# Fitting a helix to an acidic patch on eIF3 subunit M

How does a binder grip a surface where negative charges sit beside small, uncharged side chains? Carboxylates need partners to replace the water they lose, while alanine and threonine offer little to hold. That is the problem at this site on the PCI domain of eukaryotic translation initiation factor 3 subunit M from *Aspergillus oryzae*. All structures and outcomes here are model predictions, so experiments could tell a different story.

Target sequence: AQTHILQALQTIPAAQASSKEARDLAIRALTSALTHPAVFDFTPLTASDAVQALRSSDSTLFELLEIFTADTLDAYEAFVTATPLAGISGGVLADAGEALQNKMRLLTLASLAASTPSRSLPYATIAASLRVPAEDVEKWVIDTIRAGLVEGKLSQLRSEFLVHRATY

Starting minibinder, 75 residues: SIIEIIIKILEIILEILKAYYAKKEAKYEKLMAELKKAGDKKKAEEVKEAYYEVLREYYRLRRGIKRMIFEARAA

Backbone model:
């Protein structure tokens, strides 16, 4: 379904990129990708003229895409607190809060892993960055590994995640 | 080089931005706490909304500066 929406989006001529039909399709493509549990790369969407046209027509939705592409959980939390999801593009993401927050947590952990020179991430650092209880840190690390965003090993004895590879 | 100088200037701007918004955040957090202690929940909520608008503004600006640094390094 996501692949078909993205393919359809890419068939829109540049001259039609600001049309109502292009806008509706771009919103559907973006909301589907943001909420889809297996989608973490938003580059195909940002390449679309129809998605770029959302910068003018649906600026809050476009800002959300920018946060998922280039920022972390802290920016997301500030954004949704100031701009509730129900108020974005007519409410297309009103019920997506849990899915979006979960995805931002995975992306944030991947970003944290990629920017840690020592390759050692204490559980306390992970818990603080993801805004999760310390007892949930291992679950989030495992989910991030299963998503293919990082590779590494948990050391429960030392309460740290040892980063072997960060692909984000 | 000229590019290295530009990047250093952008990094200084990023630090100035961080300091500026940290001071604004502290003022809003203090005001929210005072209003909650006084029991004025409606005004505390209004101040909270303003605080999160300031935070959103900070992250948007920071994101833009980081993009400029990335592009400068790629050139």
């Amino acid at each position: 379904a996501q692949t078909h929406i993205l393919q359809a989006l890419q068939t829109i001529p540049a001259a039609q990129a600001s049309s109502k039909e292009a806008r509706d399709l771009a919103i559907r493509a973006l909301t589907s990708a943001l909420t889809h549990p297996a989608v973490f790369d938003f580059t195909p969407l940002t390449a679309s003229d129809a998605v770029q046209a959302l910068r003018s027509s649906d600026s809050t939705l476009f800002e959300l895409l920018e946060i998922f592409t280039a920022d972390t959980l802290d920016a997301y939390e500030a954004f949704v607190t100031a701009t509730p999801l129900a108020g974005i593009s007519g409410g297309v993401l009103a019920d997506a809060g849990e899915a979006l927050q979960n995805k931002m947590r995975l992306l944030t952990l991947a970003s944290l892993a990629a920017s840690t020179p020592s390759r050692s991430l204490p559980y306390a650092t992970i818990a603080a960055s993801l805004r999760v209880p310390a007892e949930d840190v291992e679950k989030w690390v495992i989910d991030t590994i299963r998503a293919g965003l990082v590779e590494g090993k948990l050391s429960q004895l030392r309460s740290e995640f040892l980063v072997h590879r960060a692909t984000y | 080089s000229i590019i290295e100088i530009i990047i250093k200037i952008l990094e200084i701007i990023l630090e100035i931005l961080k300091a500026y918004y940290a001071k604004k955040e502290a003022k809003y957090e203090k005001l929210m706490a005072e209003l909650k202690k006084a029991g004025d929940k409606k005004k505390a909520e209004e101040v909270k909304e303003a605080y999160y608008e300031v935070l959103r503004e900070y992250y948007r600006l920071r994101r833009g500066i980081k993009r400029m640094i990335f592009e400068a390094r790629a050139a």

The binder docks through its second helix. Its Tyr52, Leu55 and Tyr59 lie along a target helix, while its Arg56, Arg60, Arg62 and Arg63 pair with target Glu63, Asp71 or both. Each mutant is made from, and compared with, the best design so far: the incumbent.

## 1. Y52G

Problem: What happens when Y52G removes an aromatic side chain from the binder?

Solution: The mutant is predicted to bind more tightly and becomes the incumbent. Tyr52 rests against target Thr81 and Ala82, whereas glycine only grazes these and Ala78. Less contact does not itself explain a gain, but the ring may be too bulky for this spot.

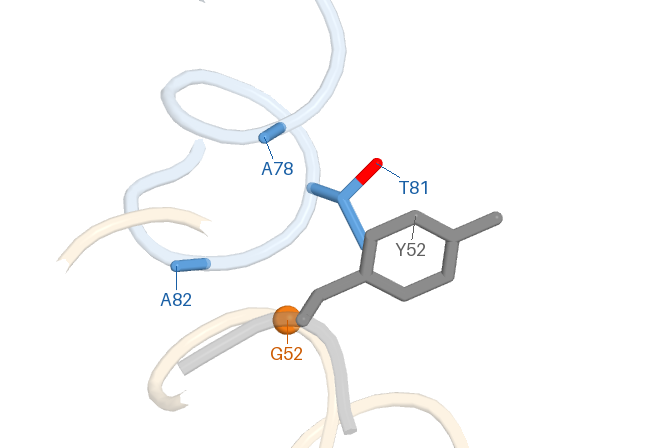
Y52G near target Ala78, Thr81 and Ala82, with the old side chain in gray, the new residue in orange and target residues in blue. These views use one predicted model apiece and draw its polar contacts as dashes; a bond that most other predictions lack is treated as absent in the text.

## 2. R56Y

Problem: How does R56Y, trading arginine for tyrosine, affect the complex?

Solution: It is predicted to destabilize it greatly, so Arg56 stays. That arginine forms a salt bridge with target Glu63, lies against Glu63, Phe79 and Ala82, and hydrogen-bonds to Thr83. The mutant cannot be placed reliably, perhaps because a neutral ring lacks arginine's charge and flexibility.

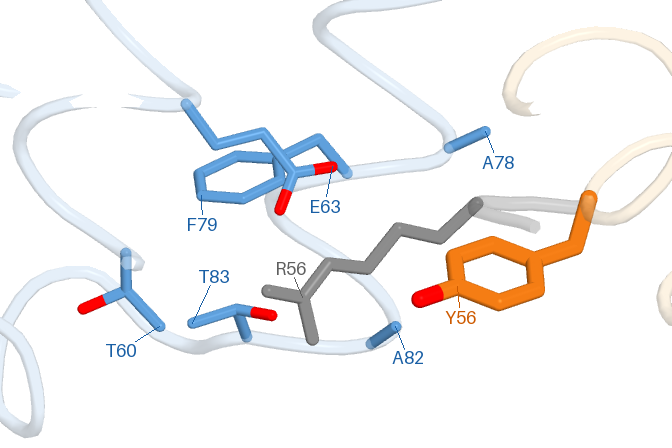
R56Y with target residues including Glu63, Phe79, Ala82 and Thr83.

## 3. G52A/E53M

Problem: What do the neighboring edits G52A/E53M do together?

Solution: They are expected to help a great deal, and both carry forward. Binder Ala52 restores packing against target Thr81 and Ala82 with just a methyl group. Met53 only brushes target Ala82, where Glu53 made fuller contact. Alanine favors a helix more than glycine does, and methionine removes a negative charge near an acidic target. Either edit, or both, could be responsible.

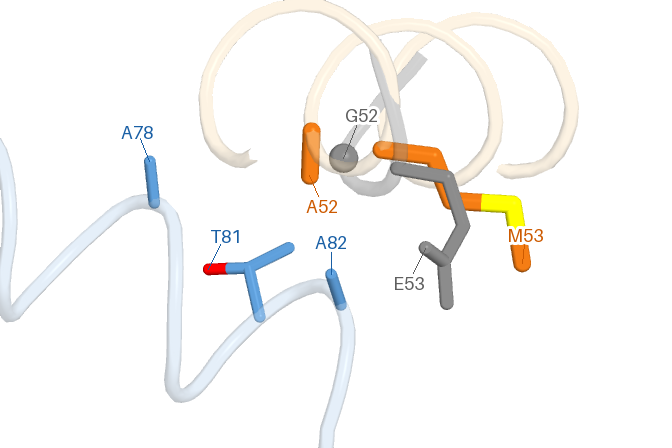
G52A/E53M beside target Ala78, Thr81 and Ala82.

## 4. R63M

Problem: What follows when R63M keeps a long side chain but drops its charge?

Solution: The mutant is predicted to bind far more weakly and is set aside. Binder Arg63 bridges target Glu63 and Asp71 while leaning on Ile67, Ala70 and Asp71. Methionine cannot form salt bridges, which may be why no dependable binding mode emerges.

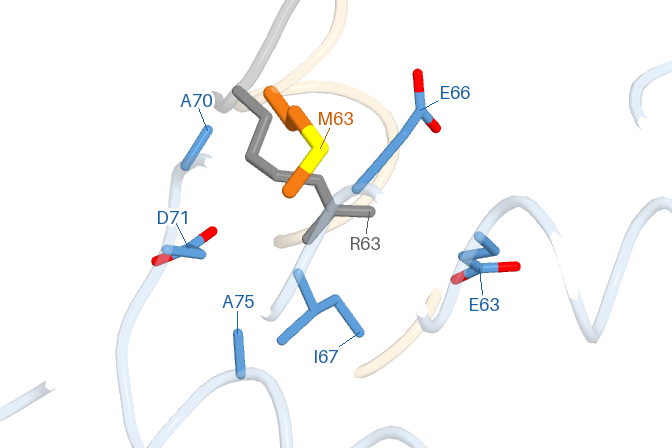
R63M with target residues including Glu63, Ile67, Ala70 and Asp71.

## 5. A52K

Problem: How does the binder fare with an added positive charge from A52K?

Solution: The edit is expected to hurt badly, and Ala52 remains. Alanine sits against target Thr81 and Ala82, but with lysine the docking becomes uncertain. A long, charged chain probably fits poorly against this uncharged pair.

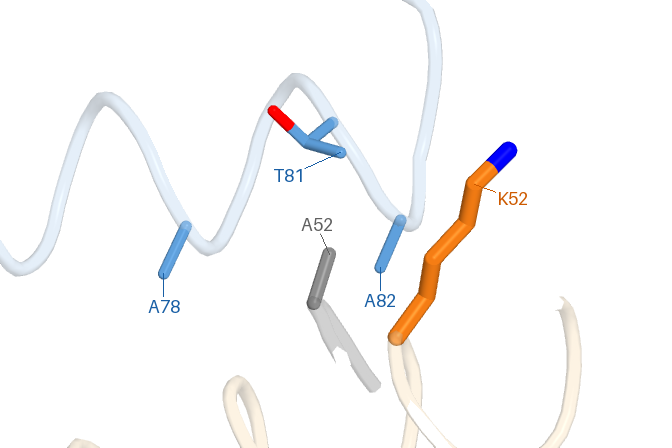
A52K beside target Ala78, Thr81 and Ala82.

## 6. R56A

Problem: What if R56A trims an arginine to a methyl group?

Solution: This is predicted to destabilize the complex severely, so the incumbent stands. Alanine cannot reproduce arginine's bonds to target Glu63 and Thr83, and the mutant has no trustworthy placement. With both tyrosine and alanine faring poorly, arginine's chemistry seems to matter more than size alone.

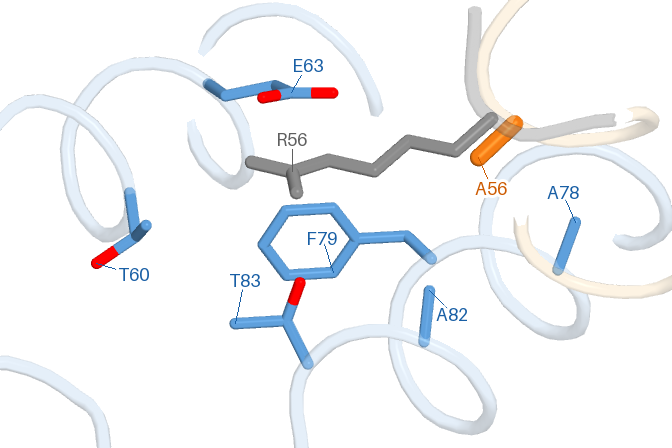
R56A laid onto the earlier design's pose, with target residues including Glu63, Phe79 and Thr83.

## 7. M53I/R67K

Problem: What comes of the conservative pair M53I/R67K?

Solution: Predicted binding is about the same, and neither edit is kept. Binder Ile53 skims target Ala82, as methionine does. Binder Arg67 lightly touches target Glu66, while Lys67 sits near the like-charged target Arg55. Both positions appear peripheral, although opposing effects could cancel.

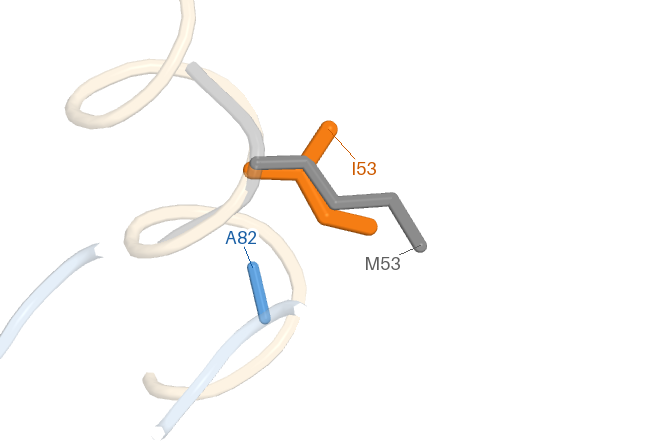
M53I next to target Ala82.

## 8. E49K

Problem: What does reversing a charge with E49K do?

Solution: It is predicted to stabilize the complex, giving a new incumbent. Binder Glu49 has no steady target contact, and Lys49 just reaches target Thr81. Meanwhile, binder Arg56 loses its packing with target Ala82 and its hydrogen bond to Thr83. These contacts do not explain the gain, which may reflect longer-range attraction to the acidic surface.

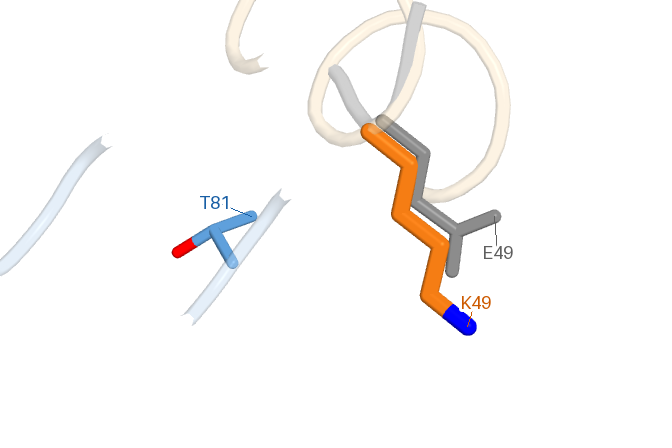
E49K next to target Thr81.

## 9. G64P

Problem: How does the design respond to G64P in its second helix?

Solution: The mutant is predicted to bind much more weakly, so glycine stays. Neither residue steadily contacts the target, but neighboring binder Arg63 loses its salt bridge to target Glu63 and gains contact with Glu66. Binder Arg56 regains its hydrogen bond to target Thr83. Proline lacks the backbone hydrogen a helix needs and plausibly distorts this stretch.

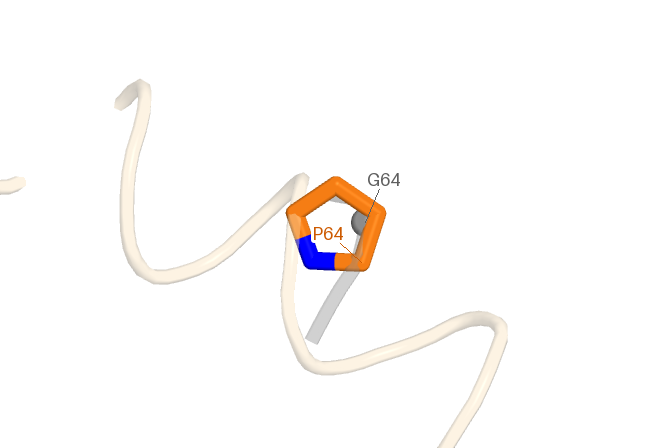
G64P, with no target residue close enough to draw.

## 10. A22G/A44E

Problem: What is the effect of A22G/A44E, with edits in the first and second helices?

Solution: The pair is expected to make little difference and is not adopted. Neither position holds a contact with the target before or after, which fits that result.

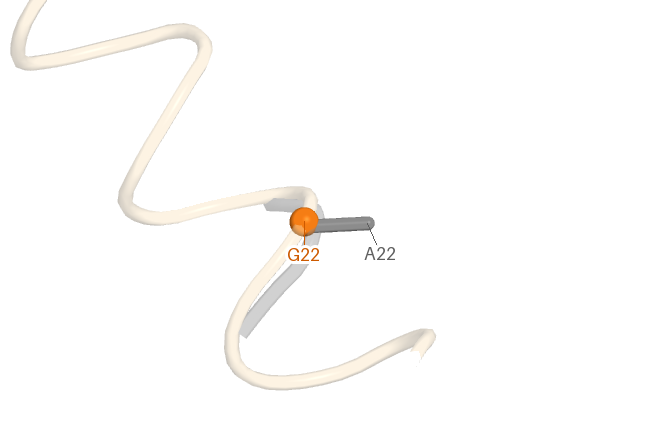
A22G, with no target residue within drawing distance.

## 11. R56N/R63K

Problem: What happens when R56N/R63K replaces two arginines with other polar residues?

Solution: The edits are expected to hurt greatly, and both are dropped. In the incumbent, both arginines pair with target Glu63, and binder Arg63 also reaches target Asp71. The mutant finds no convincing orientation. Asparagine is short and neutral, while lysine keeps the charge without arginine's broad hydrogen-bonding head. Their separate effects are unknown.

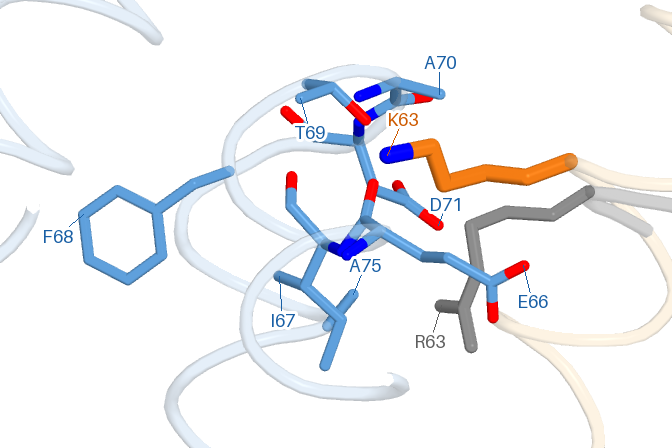
R63K laid onto the earlier design's pose, with target residues including Glu66, Ala70 and Asp71.

## 12. R60N

Problem: How does R60N, swapping arginine for a neutral amide, turn out?

Solution: It is predicted to destabilize the complex sharply, so Arg60 is retained. The salt bridge to target Glu63 becomes a hydrogen bond, the binder shifts, and its Arg63 also loses hold of that glutamate. The shorter, neutral side chain apparently cannot maintain this charged network.

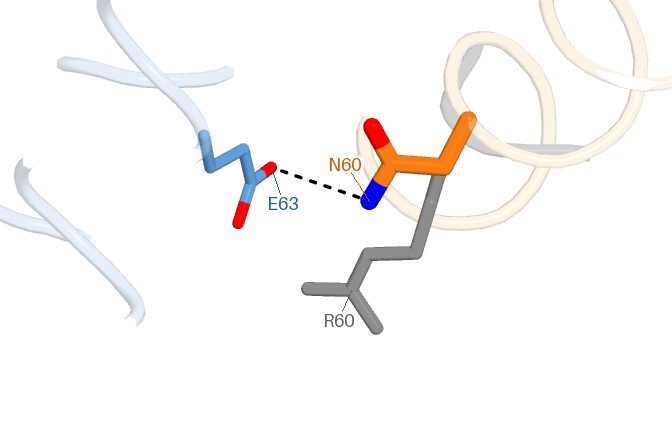
R60N beside target Glu63.

## 13. R63H/R67I

Problem: What do histidine and isoleucine bring in R63H/R67I?

Solution: The mutant is predicted to bind far more weakly and is discarded. Its position on the target is unresolved. In the incumbent, Arg67 has no steady partner, whereas Arg63 bridges target Glu63 and Asp71. That makes the short, mostly neutral histidine the likelier cause, though the pair does not isolate it.

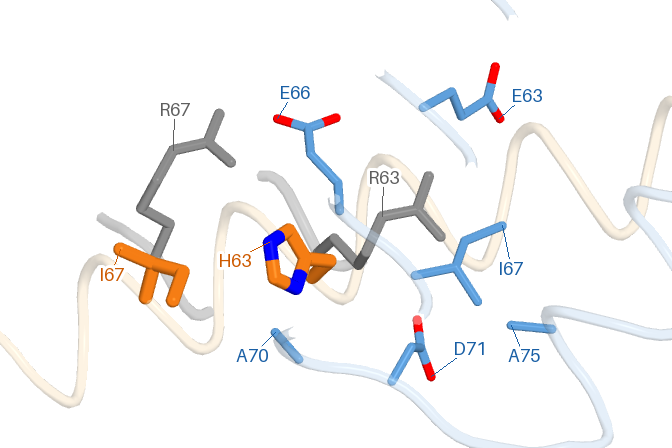
R63H/R67I with target residues including Glu63, Glu66 and Asp71.

## 14. A52M

Problem: What does a longer nonpolar side chain do in A52M?

Solution: It is expected to hurt, and alanine stays. Methionine contacts target Ala78 and Thr81 instead of Thr81 and Ala82. Binder Leu55 loses its own contact with Ala78, although binder Arg56 recovers the hydrogen bond to target Thr83. Crowding is a reasonable inference, and would also fit tyrosine and lysine here.

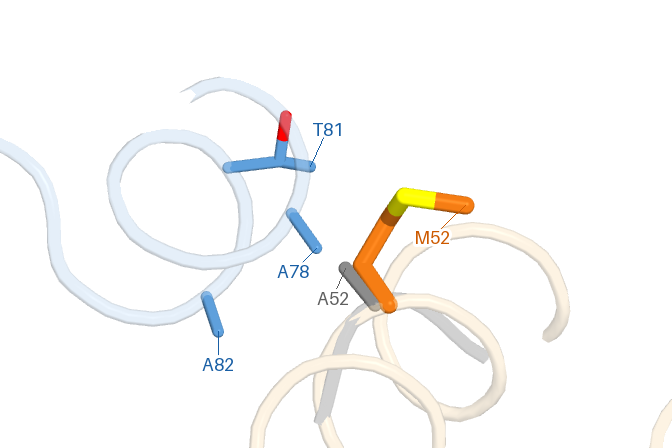
A52M beside target Ala78, Thr81 and Ala82.

## 15. K30A

Problem: What changes when K30A removes a charge from the binder's first helix?

Solution: Predicted binding is essentially unchanged, so the incumbent stays. Neither lysine nor alanine engages the target steadily, suggesting that charge here matters little.

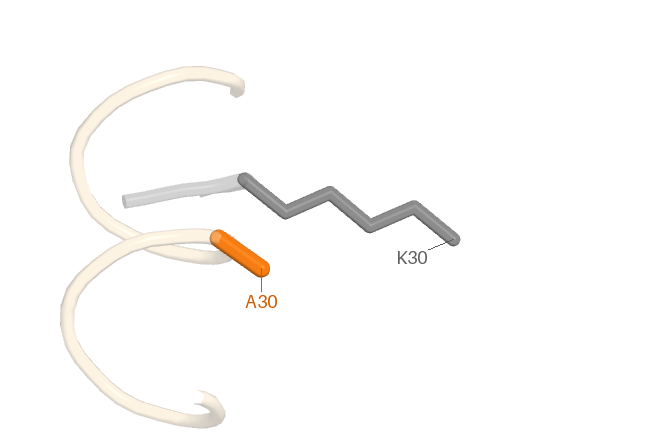
K30A, with no target residue near enough to show.

## What this target wants

The best design is mutant 8, which carries E49K/Y52A/E53M relative to the start. It is predicted to bind far more tightly than the starting design, with a confidently modelled interface.

Final sequence: SIIEIIIKILEIILEILKAYYAKKEAKYEKLMAELKKAGDKKKAEEVKKAYAMVLREYYRLRRGIKRMIFEARAA

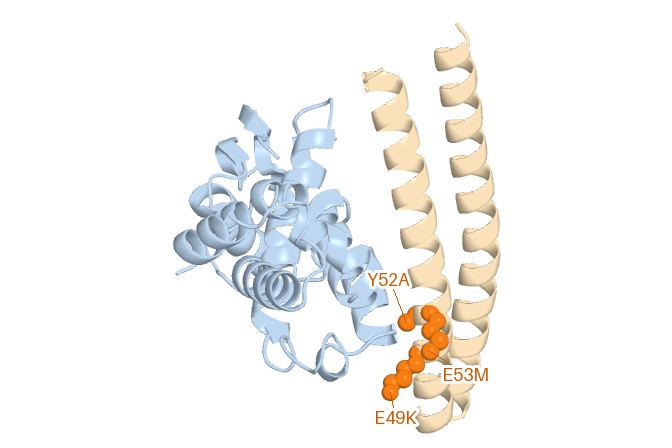
The final complex, with the target in pale blue, the binder in pale orange and side chains that differ from the start as orange spheres.

The predictions favor a helix that presents arginines to the target's acids. Binder Arg56, Arg60 and Arg63 converge on target Glu63, while binder Arg62 and Arg63 pair with target Asp71. Every mutant replacing Arg56, Arg60 or Arg63 is predicted to bind much more weakly. Binder Leu55 and Tyr59 add packing around target Ala78, though they, like Arg62, are never edited.

Opposite target Thr81 and Ala82, the predictions favor a small residue at binder position 52, with Ala52 alongside Met53 the preferred combination. At the edge, they favor lysine over glutamate at binder position 49. They argue against bulky side chains at position 52, replacing the arginines around target Glu63, and proline at binder position 64 in the contact helix.